Stepwise changes to a minibinder against a MaoC-like domain-containing protein

The target was a MaoC-like domain-containing protein from Cystobacterineae, or possibly one domain of it.

Target sequence: MENLFELIGESAPYVTVYDVAVDNGVVYSKFKPEQRRYAETTLMSCSEGFRTLAVHGVLACAVANPIKSRHYYLATKADLQVFPVHATTTDFFRCVGRVDRIEQSKRFTFYTEAVTCFTAEGERYAVLDVEYVGLNEEEFVKAKGTDAAPAVVLAPGQPGPYVDPVRPMQIEWIKPGEALRATLEGFRREDFAGHFATRAMCPVSILGGNVCSLLRHFPGFDAYQITRCVLTCKHASLPGEPLQLSCVREGAGHFMVTAHNDSGRLLSTFHIDVQAHRP

Starting binder sequence: GDDDFDLLDIMKNLLEEIRDILDNASSDDEDSQEEASDLFEDFKLLYRVEARNDDDFDGADKEELEEAKKEFTDIAERYKEKFGVDVDAV

In silico complex, binder last:
Amino acid sequence: MENLFELIGESAPYVTVYDVAVDNGVVYSKFKPEQRRYAETTLMSCSEGFRTLAVHGVLACAVANPIKSRHYYLATKADLQVFPVHATTTDFFRCVGRVDRIEQSKRFTFYTEAVTCFTAEGERYAVLDVEYVGLNEEEFVKAKGTDAAPAVVLAPGQPGPYVDPVRPMQIEWIKPGEALRATLEGFRREDFAGHFATRAMCPVSILGGNVCSLLRHFPGFDAYQITRCVLTCKHASLPGEPLQLSCVREGAGHFMVTAHNDSGRLLSTFHIDVQAHRP
Amino acid sequence: GDDDFDLLDIMKNLLEEIRDILDNASSDDEDSQEEASDLFEDFKLLYRVEARNDDDFDGADKEELEEAKKEFTDIAERYKEKFGVDVDAV
Repeated sequence: MENLFELIGESAPYVTVYDVAVDNGVVYSKFKPEQRRYAETTLMSCSEGFRTLAVHGVLACAVANPIKSRHYYLATKADLQVFPVHATTTDFFRCVGRVDRIEQSKRFTFYTEAVTCFTAEGERYAVLDVEYVGLNEEEFVKAKGTDAAPAVVLAPGQPGPYVDPVRPMQIEWIKPGEALRATLEGFRREDFAGHFATRAMCPVSILGGNVCSLLRHFPGFDAYQITRCVLTCKHASLPGEPLQLSCVREGAGHFMVTAHNDSGRLLSTFHIDVQAHRP
Repeated sequence: GDDDFDLLDIMKNLLEEIRDILDNASSDDEDSQEEASDLFEDFKLLYRVEARNDDDFDGADKEELEEAKKEFTDIAERYKEKFGVDVDAV
């Protein structure tokens, strides 16, 4: 129960959850949002919702995993739903969740689970439904290699790489108001500090920050609330790898975004439901 | 550049490992039979995961998944020919 953080691949500064408790397989945690919301007007950015609830889900995987050694949990699909709340601020969020289903083979384990997030006052803010494939250390090293970069040690008071995570993008309209392309030079290794300890990989949630910020370029979306985002992870982005995002508006409040690397390989897809925020 | 970041690449590597076993083992090699059987189960787990998410991938990824399923079927036939044991379909 104690030292759950030693059983997962993620670490600070990516991990921000605290007050972690386990009761009968159910995991509880808290976190304070830190990420800049940019044009989003919800209590936290969609990116931070994915990131922090996913870390909670990884802790739940570690609790459910009968093998108590470090495993790397790769999200394959995630569905974040954000609910209306009366609160206009919150001092922290509370998370609760457990693994719903485990399928296991000799080398791999598959997990499905839900993580529910509440405001400090107890309003249900969000639910993440997420799927993980768990790899032990041997399988992870074979698949991903070992990143020799040391753990990031932040000076007292130093902001982490996740406070202002969205990378600059060059925007090109393919069809004005309907379809755009965004190009970015990618993320540096330091932009992934804590994900993971052995190899730097772009967390899909952080790439999702760039994805979710694209909506501000569409007419009527100077400010907005994302109410649901379904993502599917196919491949991870590597440090220094240029990326291309293709964003298509499908109706009044639905966007479809794909991320491709420089060689044209599909990395991930995002289906985003959104409401424009009235001034 | 490491393409082992996704499940489809891992699945193809599993099939290659099984193929190597079938190429090198004799028909009475119980250790190799058991190793291949474990790899088949590893593949089937990952295939079920990928099949649930297939609708979110482009046509090239769908073709890759279908090719992996076809290769699995071919390799399962070779396994049956060598060891006399059926492998459940995916």

All structures, and all judgments of whether a change strengthened, weakened or maintained binding, were computed rather than measured.

The first step made the change Leu7→Tyr in helix 1 of the binder, where leucine packed against target Val133. It was expected to hurt binding. Tyrosine reached target Thr76 as well as Val133, but binder Asp6, Ile10 and Glu50 lost their respective contacts with target His235, Phe108 and Lys234. The larger ring, with its polar hydroxyl, may have fitted this site poorly. The starting design remained the current lead.

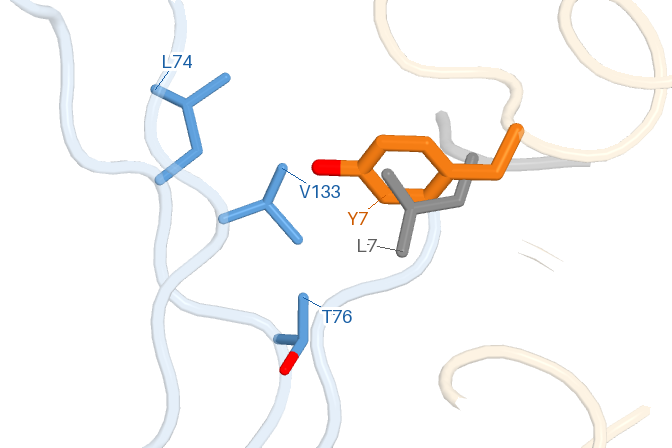
Leu7→Tyr near target Leu74, Thr76 and Val133, with the old side chain in gray, the new one in orange and target residues in blue. In every panel, a dashed line is a polar contact in that particular model; the text goes by what most predictions agree on, which may be fewer bonds.

Next came Ser32→Ala, at a helix 2 position with no steady target contact. Predicted affinity was essentially unchanged. Alanine also stayed clear of the target, which probably explained the lack of effect, and the change was not kept.

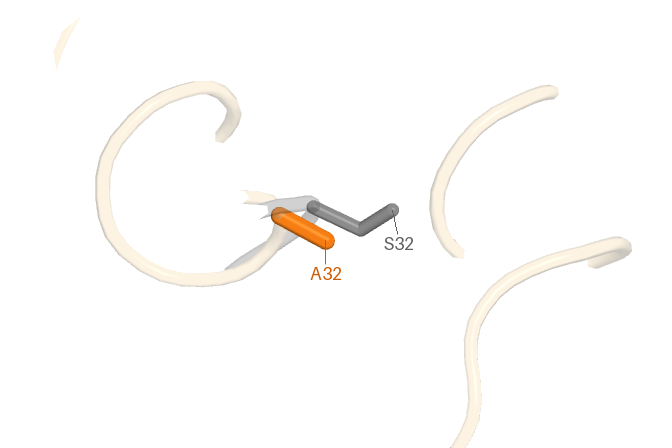
Ser32→Ala, with no target residue close enough to be drawn.

Phe5→Tyr/Arg52→Phe altered two binder residues. Phe5, in the N-terminal loop, lay against target Lys144, while Arg52, in helix 2, formed a salt bridge with target Glu103 and packed on Phe110. The pair was expected to reduce affinity and was dropped. Tyr5 added contacts with target Leu74 and Met201, whereas Phe52 made no steady contact. Either the lost arginine interactions or a hydroxyl among nonpolar side chains could have been responsible.

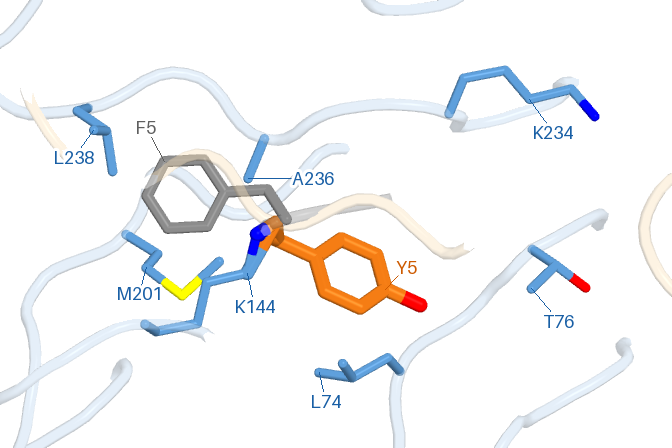
Phe5→Tyr near target Leu74, Thr76, Lys144, Met201, Lys234, Ala236 and Leu238.

Leu7→Phe/Asp9→Phe replaced the helix 1 leucine resting on target Val133 and an aspartate with no steady contact. This step was expected neither to help nor to hurt, and was not retained. The binder shifted on the target, Phe7 met target Thr76 and Phe110, and Phe9 made no lasting contact. Binder Leu46 gained packing on target Phe110, but Asp6, Ile10 and Val49 each gave up a contact, so gains and losses may have balanced.

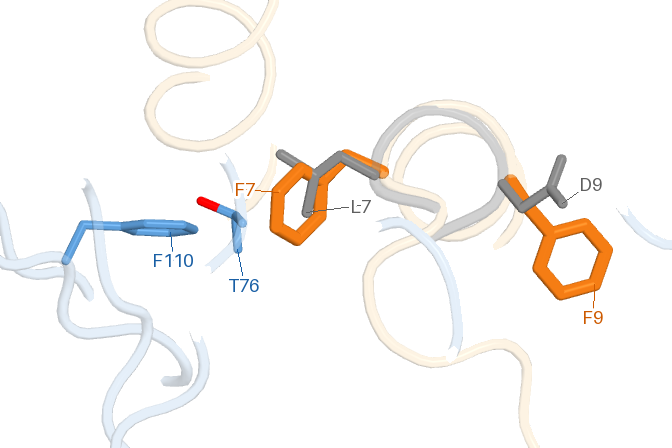
Leu7→Phe/Asp9→Phe near target Thr76 and Phe110, with the old binder laid onto the new pose.

Ala60→Arg lengthened a helix 3 residue that had not steadily touched the target. The change was expected to enhance affinity, and this design became the current lead. Arg60 packed against target Arg265, and binder Asp61 gained a hydrogen bond to target His235. Although like charges repel, arginines can stack, and nearby binder acids may have offset the charge. The added packing and hydrogen bond plausibly outweighed any repulsion.

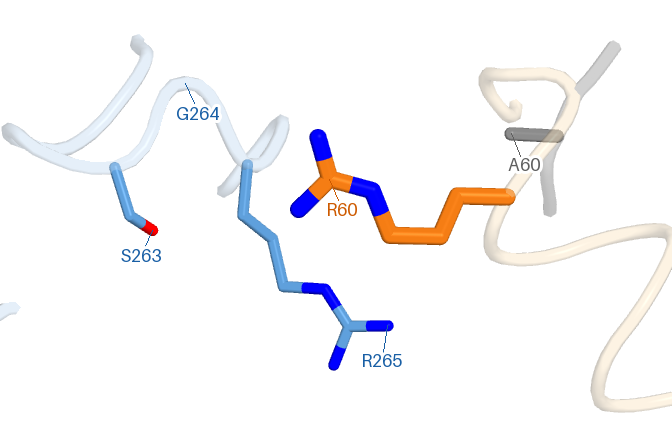
Ala60→Arg near target Ser263, Gly264 and Arg265.

The next step was Asp6→Ser/Glu16→Lys. In the current lead, loop residue Asp6 packed on and hydrogen-bonded to target His235 and formed a salt bridge with target Arg265; Glu16, in helix 1, had no steady partner. Together the changes were expected to help, and both were carried forward into a new current lead. Ser6 kept only the packing on His235, binder Asp4 took over the hydrogen bond, and Lys16 made no steady contact. The loop may have settled more favorably, or reducing the binder's large negative charge may have helped, but neither change was tested alone.

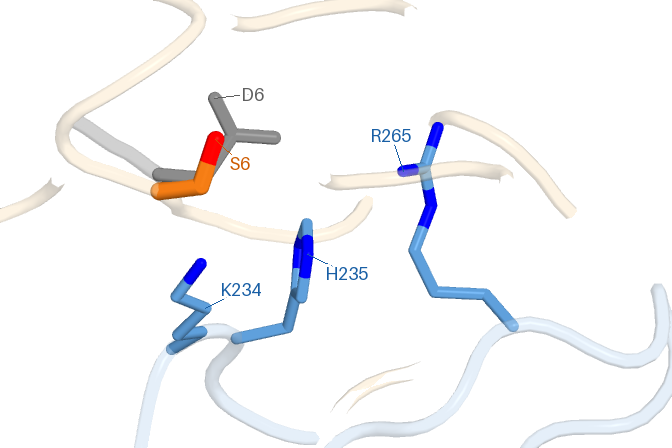
Asp6→Ser near target Lys234, His235 and Arg265.

Phe5→Leu addressed a loop residue that by now packed against target Leu74, Phe140, Ala143 and Met201, with a backbone hydrogen bond to Ala236. No appreciable effect on affinity was expected. Leucine retained the packing, though not the hydrogen bond, suggesting that this nonpolar patch did not require an aromatic ring. The current lead kept Phe5.

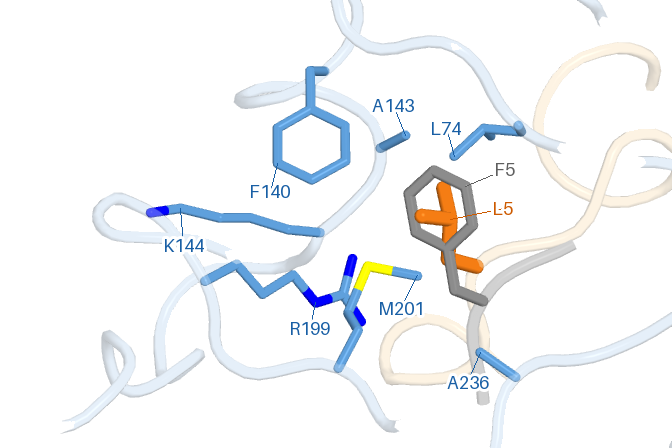
Phe5→Leu near target Leu74, Phe140, Ala143, Lys144, Arg199, Met201 and Ala236.

Glu17→Gln/Arg52→Ile removed two charges from the binder. Glu17, in helix 1, formed salt bridges with target Arg107 and Lys142. Arg52 still touched target Phe110, but now lay near the like-charged Arg101 without its bridge to Glu103. Predicted binding stayed about level, and the pair was set aside. Neither new residue held a target contact, but binder Glu35 formed a bridge to Arg107. That substitute, along with relief of the repulsion near Arg101, may have covered the losses.

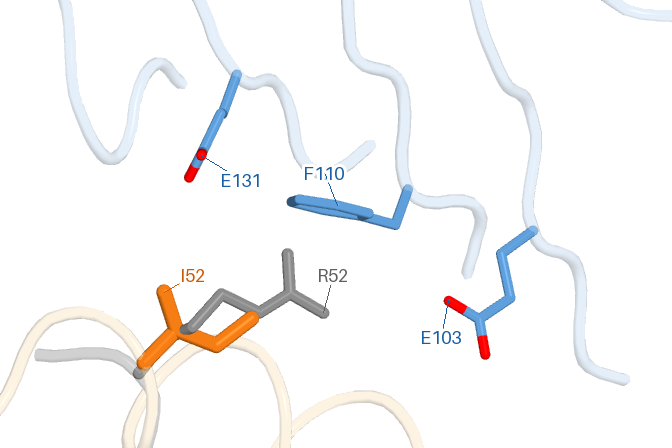
Arg52→Ile near target Glu103, Phe110 and Glu131.

Arg48→Lys exchanged the helix 2 residue that paired with target Glu103. The change was expected to preserve affinity and was not adopted. Lysine formed the same salt bridge, so a positive charge appeared sufficient here. Elsewhere, binder Glu50 lost its bridge to target Lys234 without evident cost.

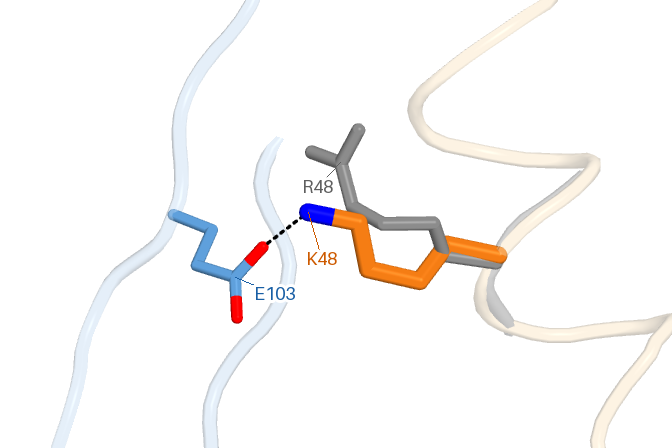
Arg48→Lys beside target Glu103.

Leu7→Tyr/Ile10→Val altered neighboring turns of helix 1, where Leu7 contacted target Val133 and Ile10 contacted target Phe108 and Ala143. Affinity was expected to fall, and the current lead stood. Tyr7 spread across target Leu74, Thr76, Val133 and Leu135, while the shorter Val10 no longer reached Ala143. Binder Asp4 lost its polar bonds to target His235 and Arg265, instead meeting Ala236, Asn261 and the like-charged Glu241, and binder Phe5 left target Phe140. Tyrosine may again have disturbed its neighbors, although valine could have shared the cost.

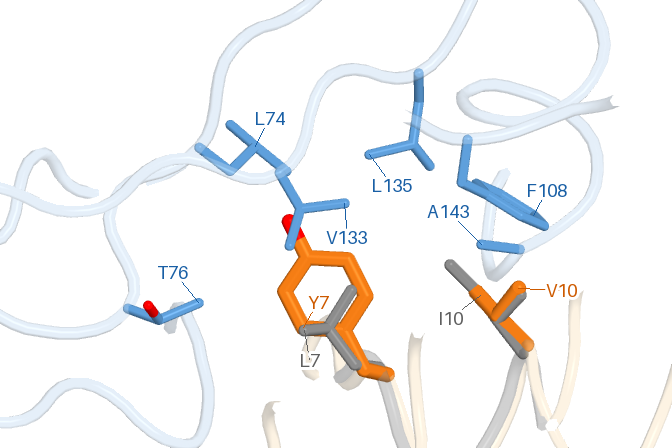
Leu7→Tyr/Ile10→Val near target Leu74, Thr76, Phe108, Val133, Leu135 and Ala143.

Gly1→His added a side chain at the binder's N-terminus, which had no steady target contact. The expected effect was neutral. Histidine found no partner either, probably because the chain end was mobile, and glycine was retained.

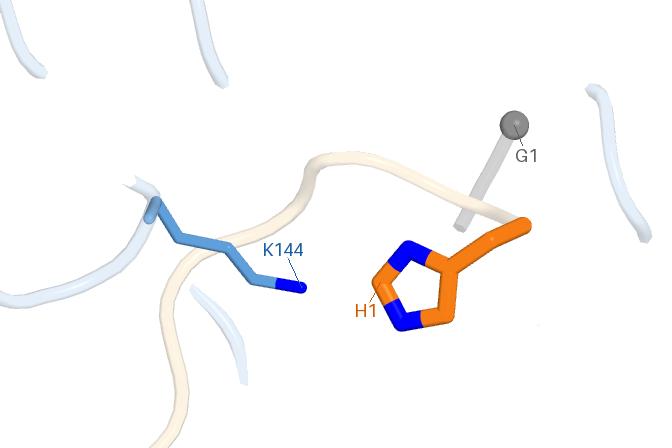
Gly1→His near target Lys144, with the old binder laid onto the new pose.

Asp4→Glu/Asp58→Ala involved two binder loops. Asp4 packed on and hydrogen-bonded to target His235 and paired with Arg265, whereas Asp58 only grazed target Gly264 and Leu266. The combination was expected to leave affinity much as it was, and was not carried forward. Glu4 kept the Arg265 bridge but traded His235 for a hydrogen bond to target Asn261, approaching the like-charged Glu241. Ala58 made no steady contact. The exchange of partners appeared roughly even.

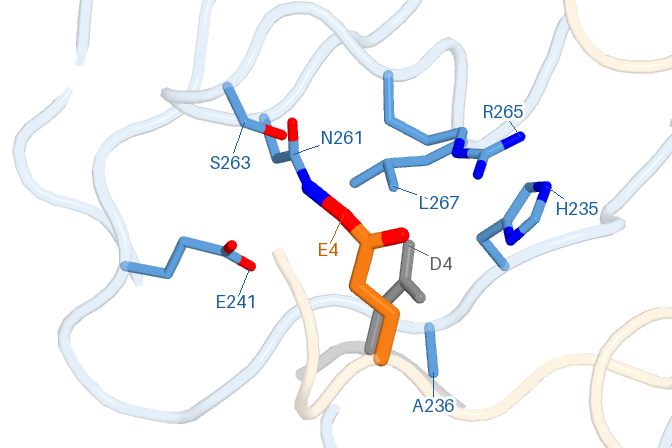
Asp4→Glu near target His235, Ala236, Glu241, Asn261, Ser263, Arg265 and Leu267.

Glu50→Asp shortened the helix 2 acid that formed a salt bridge with target Lys234. Little difference in binding was expected, and the current lead was unchanged. Asp50 kept the bridge and added packing and a backbone hydrogen bond with Lys234, which also paired with binder Asp54. These additions brought no predicted gain, perhaps because exposed polar contacts compete with water.

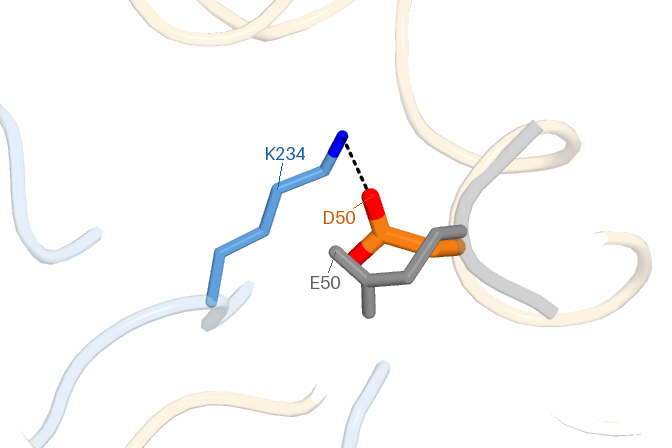
Glu50→Asp beside target Lys234.

Phe57→Asp replaced a binder loop residue that packed against target Thr232, Lys234, Leu266, Leu267 and Thr269. The change was expected to be about neutral and was not kept. Aspartate touched only Leu266, and the salt bridges from binder Asp4 and Glu50 disappeared. Binder Asn53 and Asp55 gained contacts around target Thr232 and Lys234, but the contacts did not fully explain why the loss of the ring was tolerated.

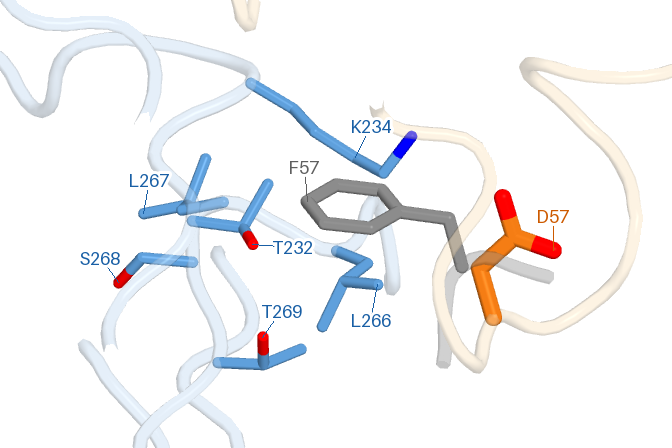
Phe57→Asp near target Thr232, Lys234, Leu266, Leu267, Ser268 and Thr269.

The best design overall carried Asp6→Ser/Glu16→Lys/Ala60→Arg. It was expected to bind more strongly than the starting design, and its interface was modelled with confidence.

Final binder sequence: GDDDFSLLDIMKNLLKEIRDILDNASSDDEDSQEEASDLFEDFKLLYRVEARNDDDFDGRDKEELEEAKKEFTDIAERYKEKFGVDVDAV

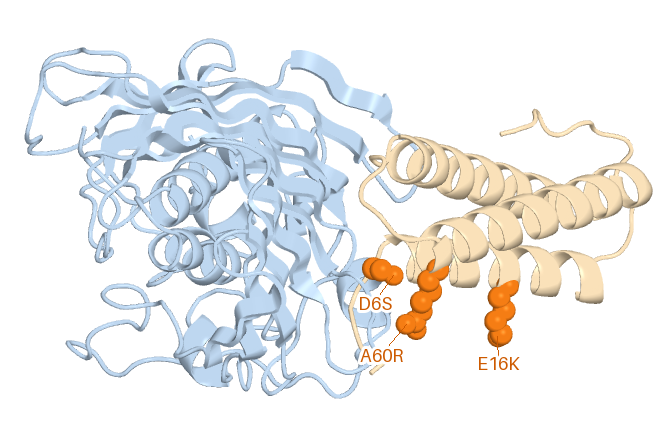
The final complex, with the target in pale blue, the binder in pale orange and the side chains that differ from the start as orange spheres.

Taken together, the predictions favored a nonpolar center with polar contacts around it. Binder Leu7, Ile10, Leu14, Leu45, Leu46 and Val49 covered the target surface around Phe108, Phe110 and Val133, and binder Asp42 hydrogen-bonded to the target's Ser105–Arg107 loop, although most of these positions were never varied. Binder position 5 accepted phenylalanine or leucine against target Leu74, Phe140 and Met201. Position 48 was suited by either arginine or lysine opposite target Glu103, and position 50 by either acid opposite target Lys234. The predicted gains came with Arg60 against target Arg265, where binder acids at 4, 61 and 64 also gathered in the final design, and with Ser6 and Lys16 together. Binder Glu17, Arg52 and Phe57 appeared replaceable in some settings.

The predictions argued against tyrosine at binder position 7, against combining Tyr5 with Phe52, and against choosing a side chain merely because it touched more of the target.